Client: What chemical problem does this site on fructose-1,6-bisphosphatase isozyme 2 pose?

Consultant: A binder must cover greasy helix and strand surfaces while accommodating the charged residues around them. All structures and outcomes we discuss are computed, not measured.

Client: The target sequence is MSFDFLQDGSSPYGARYVGSMVSDIHRTIAYGGIFMYPANEKSPKGKLRLLYECNPIAFLIEQAGGMATTGSQRVLDVQPVEIHQRVPFVVGSPDDVNEFLTFVKKHQ

The starting 68-residue minibinder is GLSKKKRRKIIKIVYEILLENKDVDIIVNVPYPPSSGSSSLSDKKIKEAVKKYFKKSKNKSITINFDQ

Folding the sequences together gives this model.
Amino acid sequence: MSFDFLQDGSSPYGARYVGSMVSDIHRTIAYGGIFMYPANEKSPKGKLRLLYECNPIAFLIEQAGGMATTGSQRVLDVQPVEIHQRVPFVVGSPDDVNEFLTFVKKHQ
Amino acid sequence: GLSKKKRRKIIKIVYEILLENKDVDIIVNVPYPPSSGSSSLSDKKIKEAVKKYFKKSKNKSITINFDQ
Repeated sequence: MSFDFLQDGSSPYGARYVGSMVSDIHRTIAYGGIFMYPANEKSPKGKLRLLYECNPIAFLIEQAGGMATTGSQRVLDVQPVEIHQRVPFVVGSPDDVNEFLTFVKKHQ
Repeated sequence: GLSKKKRRKIIKIVYEILLENKDVDIIVNVPYPPSSGSSSLSDKKIKEAVKKYFKKSKNKSITINFDQ
């Protein structure tokens, strides 16, 4: 068991964490797995920015044979309505993302 | 890699943890082992790891390592 994150309770979403997040996604592409950054009560529409965070990563994931979803639709199909728009973000292999989506559907 | 049945179980457990903890920001990264994993992984171990993390901090990224 390992924990690879700051322990002091400071904001995990500064420039330093953004670099670590890209490494986490890269490992998921290389070794398989699933990365999830869903909506929650603090960020009801999600945390990551559609246009300049999610879309570039989703494009790369799909070119590598993976899937990227908001939980309700394909990330690359989301219609942008503003520059800083946020979405929930889940990426991984098609099998793993599709399993995630079955649980989302069951809990709607 | 892990079997499809085991991957489904892991995703189910992680999703349920996310549903139980909507009041905090949680990022979940579940990288599978680079080779066939032989470690036993159970619902209890995953939930204990998440709970231990939340005792220390409210806003954490959680990486679940299958080598334990």

What does the binder substitution R8D do?

Consultant: Arg8, in the first helix, rests on target Glu99 and Phe103 and forms a salt bridge with Glu99. Predicted affinity falls sharply, and no reliable pose emerges. Aspartate probably sets like charges together and is too short to cover the ring.

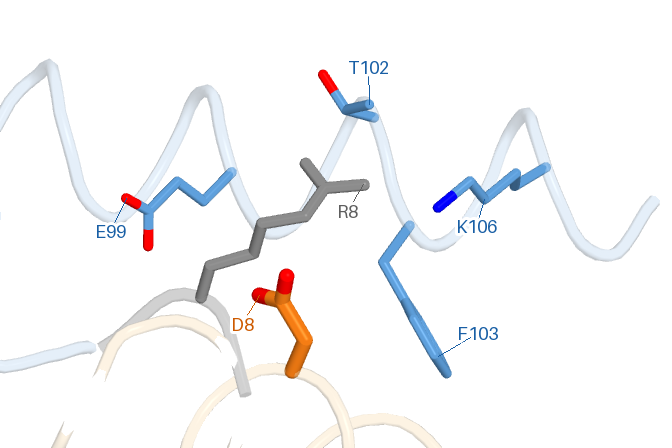
R8D near target Glu99, Phe103 and Lys106, with the old side chain gray, the new orange and target residues blue. Throughout, dashed lines are the polar contacts of just the one model drawn; only those that persist from model to model count as bonds in the text.

Client: What about S61E?

Consultant: Ser61, in the second strand, has no stable target contact. The mutant is inferior by the score and its placement is uncertain, which the contacts do not explain.

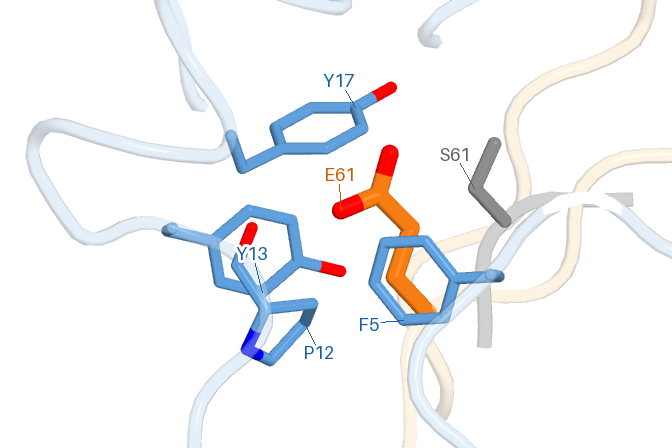
S61E overlaid on the earlier pose, near target Tyr13 and Tyr17.

Client: And S57N?

Consultant: Ser57 is a loop residue with no steady partner. Predicted affinity is about level. Asparagine finds no partner either, but the pose shifts: binder Arg7 loses its salt bridge to target Asp95, Asn29 leaves target Phe35, and Tyr32 loses its hydrogen bond to target Asp96. We keep serine.

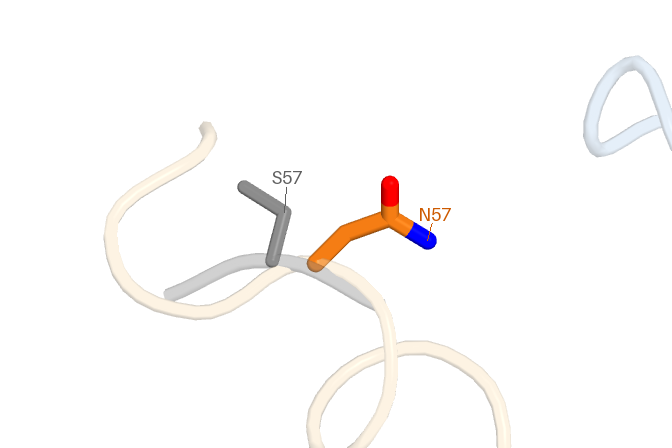
S57N with the old binder overlaid on the new pose and no target residue close enough to draw.

Client: How does D25H fare?

Consultant: Loop residue Asp25 hydrogen-bonds to target Asn40 and pairs with target Lys42. Predicted affinity falls, and the docking becomes doubtful. Histidine lacks the negative charge that presumably suits that lysine.

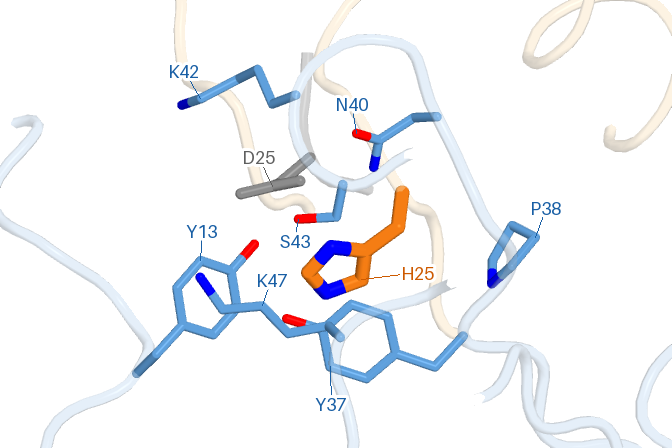
D25H overlaid on the earlier pose, near target Asn40, Lys42 and Lys47.

Client: Y53W?

Consultant: Tyr53, in the third helix, does not consistently reach the target. The mutant is comparable by the score. The larger ring gains no lasting contact, so tyrosine stays.

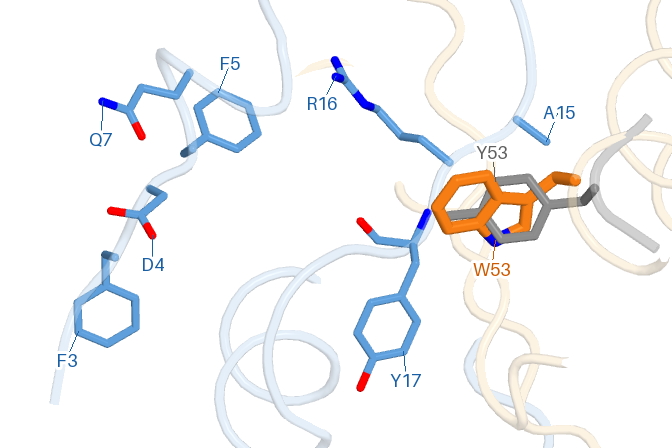
Y53W near target Phe5, Gln7 and Tyr17.

Client: Take R8E+D23E+P34F+N59H.

Consultant: Besides Arg8's contacts, this disturbs loop residues: Pro34 lies on target Tyr31, Asp23 grazes target Glu41 and Lys42, and Asn59 grazes target Pro12. Predicted affinity falls steeply, leaving no dependable pose. Another acid facing target Glu99 is a plausible cause, though not isolated here.

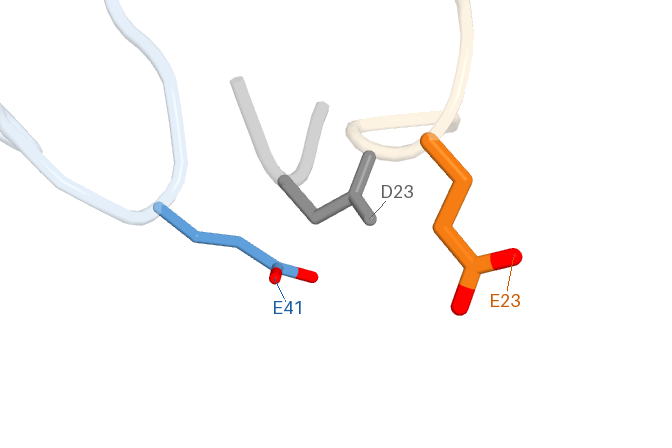
D23E overlaid on the earlier pose, beside target Glu41.

Client: What happens with K4N+Y15T+K22N+Y53W?

Consultant: In the first helix, Tyr15 nestles against target Phe100, Phe103, Val104 and His107, while Lys4 brushes target Asp95. Lys22 shares a backbone hydrogen bond with target Glu41, and Tyr53 is unengaged. By the score this mutant is inferior, with uncertain placement. Threonine may be too small for the aromatic patch.

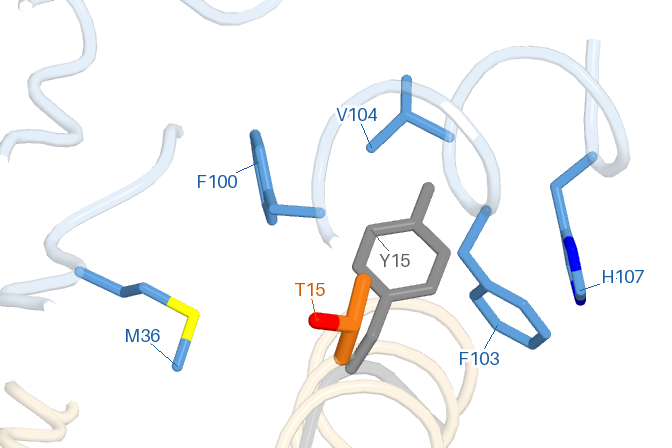
Y15T near target Phe100, Phe103, Val104 and His107.

Client: And K4R+Y15W+V28L+S61R?

Consultant: Lys4, Tyr15 and Ser61 sit as described; Val28, in the first strand, meets target Met36 through both backbone and side chain. Predicted affinity falls a long way, and no pose is trustworthy. Bulkier residues at 15 and 28 could crowd the interface, but blame cannot be assigned.

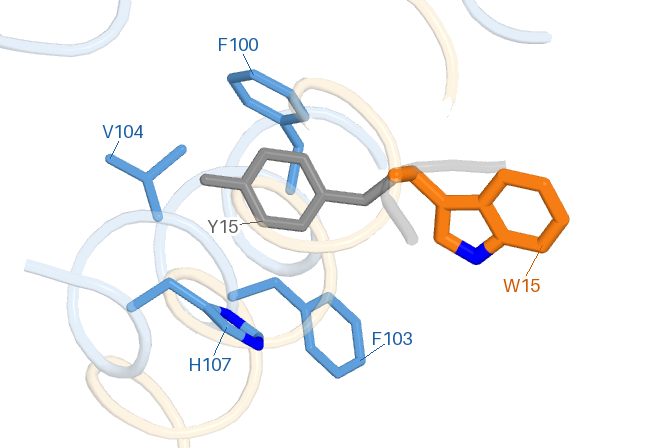
Y15W overlaid on the earlier pose, near target Phe100, Phe103 and His107.

Client: How about K4Y+I26P+P34A+K60L?

Consultant: Ile26, in the first strand, skims target Met36 to Pro38 and Asn40. Lys4 brushes target Asp95, Pro34 covers target Tyr31, and Lys60 has no regular partner. The mutant is far inferior by the score, its docking unresolved. Proline lacks a backbone NH and may distort the strand.

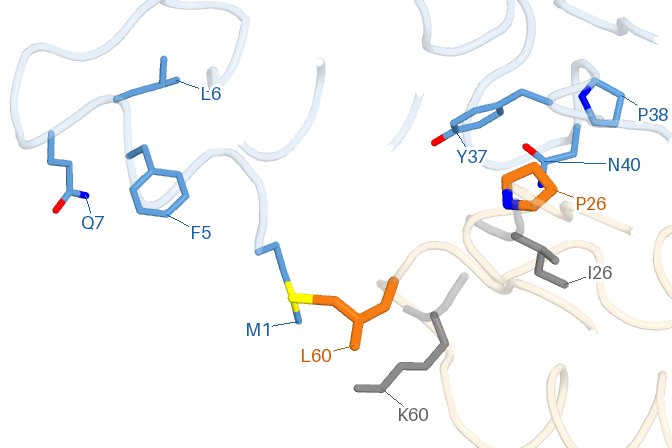
I26P and K60L with target residues including Phe5, Tyr37 and Pro38.

Client: K22A+A49G+K60E+S61K?

Consultant: Of these, only Lys22 steadily touches the target, at Glu41. Predicted affinity falls heavily, without a credible pose. Trimming that lysine could cost contact, and glycine could loosen the third helix; neither is tested alone.

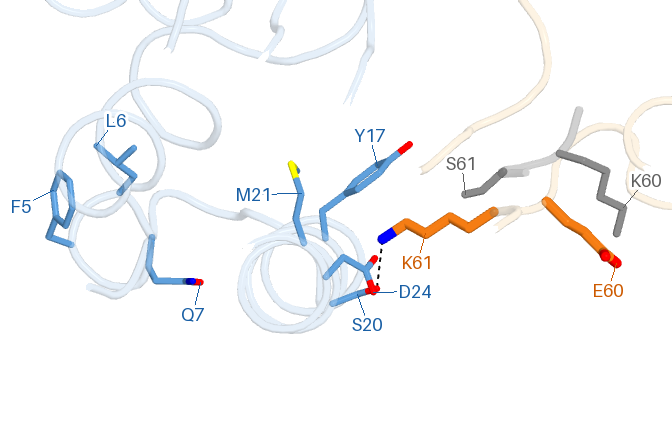
S61K and K60E near target Phe5, Tyr17 and Asp24.

Client: What of V14I+D25V+Y32S+N65S?

Consultant: Val14 touches target Met36, Asp25 engages target Asn40 and Lys42, and Asn65 has no stable contact. Tyr32 lies over target Gly32, Gly33 and Asp96. The result is much inferior by the score, with no settled placement. Losing both a salt bridge and a ring probably contributes.

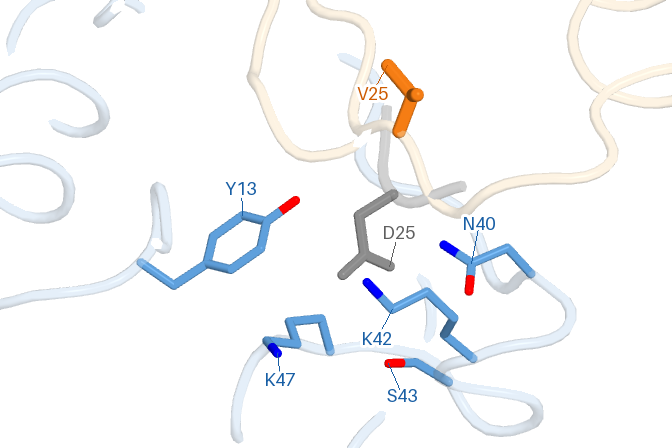
D25V overlaid on the earlier pose, near target Asn40, Lys42 and Lys47.

Client: And K52I?

Consultant: Lys52, in the third helix, lacks a consistent target partner. Predicted affinity hardly moves. The pose shifts and isoleucine just reaches target Gln7, apparently too lightly to matter. It is not retained.

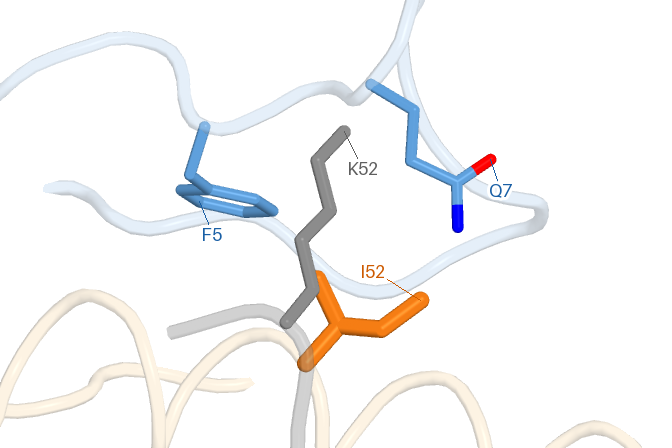
K52I near target Phe5 and Gln7, with the old binder overlaid on the new pose.

Client: Consider K12M+V14A+L19I+K22R.

Consultant: Lys12, Val14, Leu19 and Lys22 contact target Phe103, Met36, His107 and Glu41, respectively. Predicted affinity falls, and the arrangement becomes unreliable. Alanine may leave a gap beside the methionine, though any of the four could be responsible.

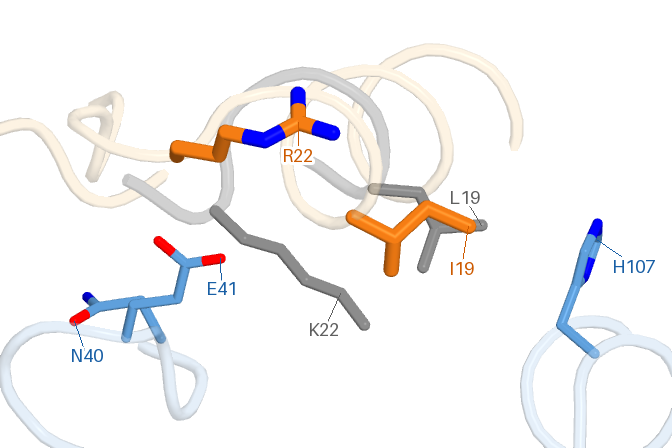
K22R and L19I overlaid on the earlier pose, near target Asn40, Glu41 and His107.

Client: What does S61N do?

Consultant: Ser61 has no steady target contact to lose. By the score the mutant is far inferior, and its pose is doubtful. Again the contacts offer no explanation.

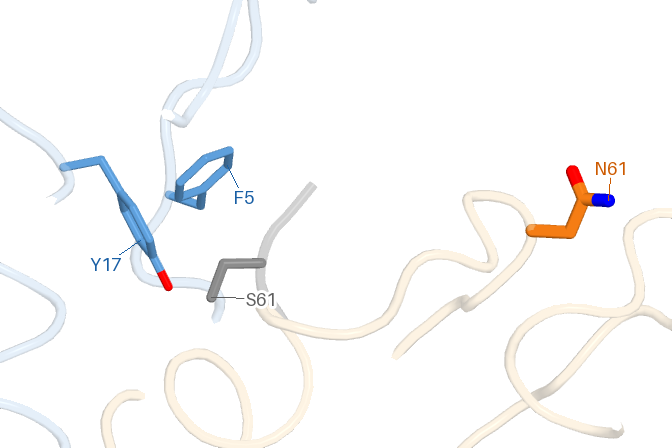
S61N overlaid on the earlier pose, near target Phe5 and Tyr17.

Client: Y32F?

Consultant: Tyr32, in the loop after the first strand, covers target Gly32, Gly33 and Asp96, hydrogen-bonding to Asp96 and to the Gly32 backbone. Predicted affinity rises sharply, making this the current lead. Phenylalanine keeps the packing and backbone bond, giving up the bond to Asp96. Binder Lys22 gains a backbone bond to target Lys42, while Ile11 leaves target Glu99 and Asn29 leaves target Asp24 and Thr28. The ring seems to be what counts; the hydroxyl may cost more to strip of water than its bond repays.

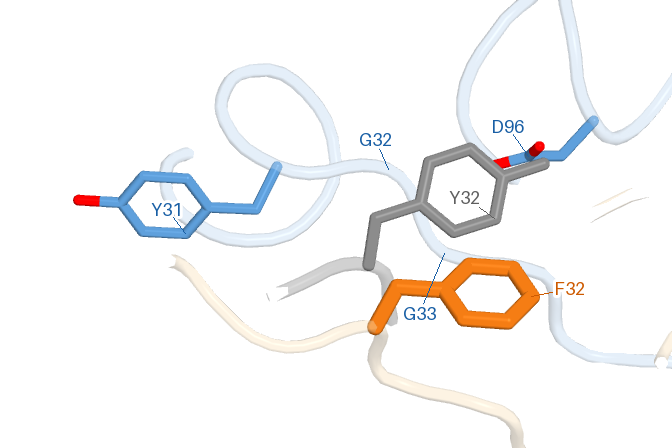
Y32F beside target Tyr31, Gly32, Gly33 and Asp96.

Client: On that background, K4R+I26L+F32R+N59M?

Consultant: Lys4 now forms a salt bridge with target Asp95, and Phe32 covers the target glycines. Ile26 skims the target strand, and Asn59 brushes target Gln7. Against the current lead, predicted affinity falls steeply, with no convincing pose. Arginine may replace the flat ring poorly, despite target Asp96 nearby.

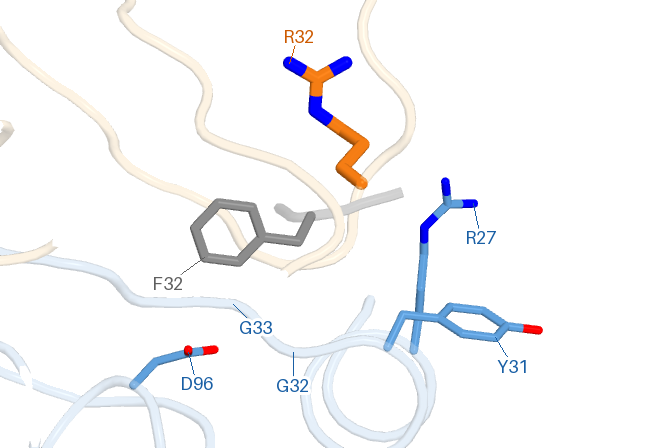
F32R overlaid on the earlier pose, near target Arg27, Gly32 and Asp96.

Client: And R8I+V28I+V30M+P33Y?

Consultant: Val28 and Val30 pair with target Met36 and Ile34 through backbone bonds and side chains. Arg8 engages target Glu99 and Phe103; Pro33 grazes target Arg27 and Tyr31. The mutant is greatly inferior by the score and cannot be placed reliably. Losing arginine fits the earlier results at position 8, though strand crowding is also possible.

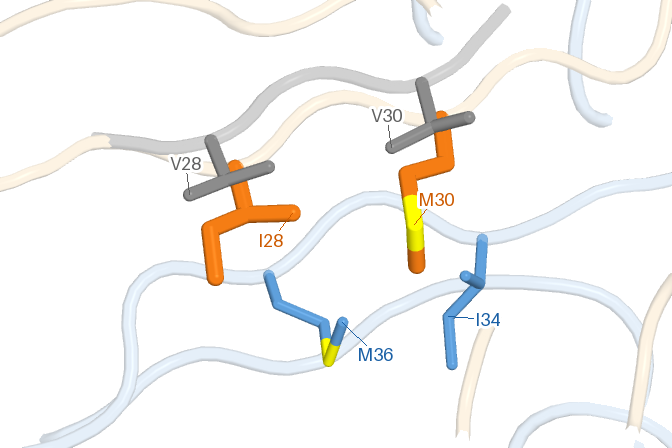
V28I and V30M beside target Ile34 and Met36.

Client: How does I26L+I27Q+V30I+K45Q fare?

Consultant: Ile26 skims the target strand, Ile27 lies against target Tyr17, Phe35 and Tyr37, Val30 pairs with target Ile34, and Lys45 is unengaged. Predicted affinity rises, and all four enter the current lead. Leu26 and Gln45 gain no contacts, and Gln27 keeps Phe35 and Tyr37. Ile30 additionally reaches target Met36, perhaps filling space, but credit belongs to the set.

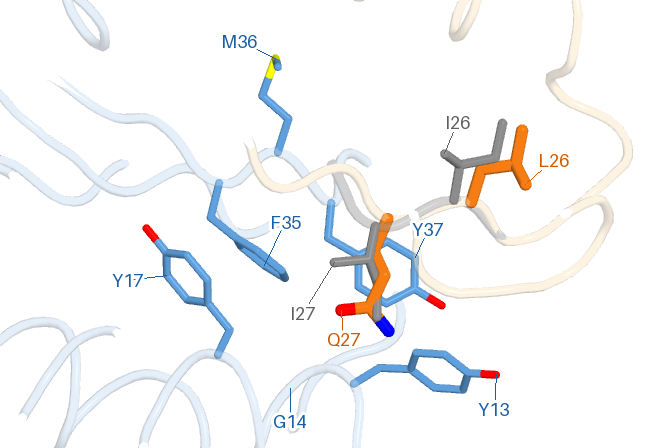
I27Q and I26L near target Tyr17, Phe35 and Tyr37.

Client: What about V24E+K60G+S61R+T63D?

Consultant: Val24 makes a backbone hydrogen bond with target Asn40, Ser61 now grazes target Ser11, and Lys60 and Thr63 have no steady partners. This mutant is superior by the score, so it becomes the current lead. Glu24 keeps the bond and Gly60 stays unengaged. Arg61 and Asp63 settle against target Tyr17, and binder Ile62 gains a backbone hydrogen bond to it. Recruiting the second strand probably helps, but S61R also appeared in an inferior mutant and cannot take sole credit.

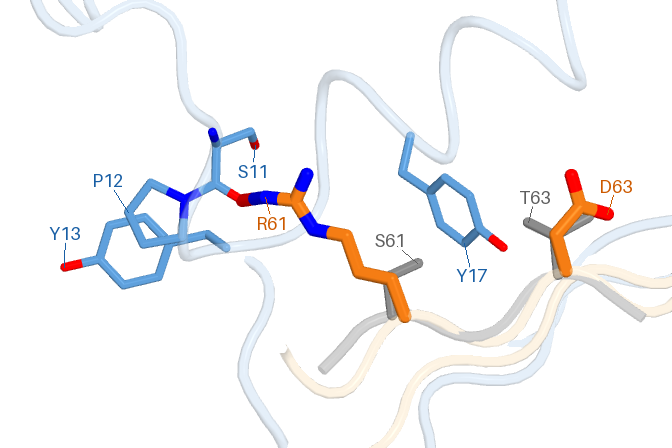
S61R and T63D near target Ser11, Tyr13 and Tyr17.

Client: Which design is best overall?

Consultant: That one, combining Y32F, I26L+I27Q+V30I+K45Q and V24E+K60G+S61R+T63D. Its predicted affinity is far above the start's, and its interface is modelled with confidence.

Its sequence is GLSKKKRRKIIKIVYEILLENKDEDLQVNIPFPPSSGSSSLSDKQIKEAVKKYFKKSKNGRIDINFDQ

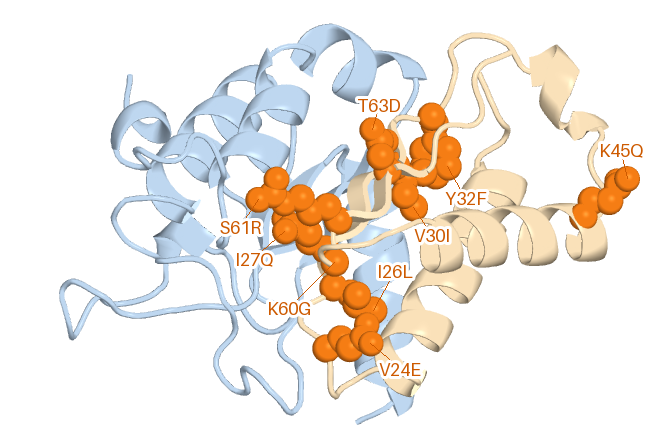
The final complex, with the target pale blue, the binder pale orange and side chains differing from the start as orange spheres.

Client: So what does this target want?

Consultant: The predictions favor a helix offering nonpolar Ile11 and aromatic Tyr15 to target Phe100 and Phe103, with basic residues at binder positions 4, 7 and 8 near target Asp95, Asp96 and Glu99. Alongside, they favor a strand whose branched Val28 and Ile30 pair with target Met36 and Ile34, followed by a hydroxyl-free ring at binder position 32. Binder Asp25 supplies an acid for target Lys42 and Lys47, while Arg61 and Asp63 flank target Tyr17.

The predictions argue against an acid at binder position 8, histidine at 25, and glutamate or asparagine at 61. Warnings against resizing Tyr15, putting proline in the first strand or removing the ring at 32 are more tentative, because those substitutions came only in groups.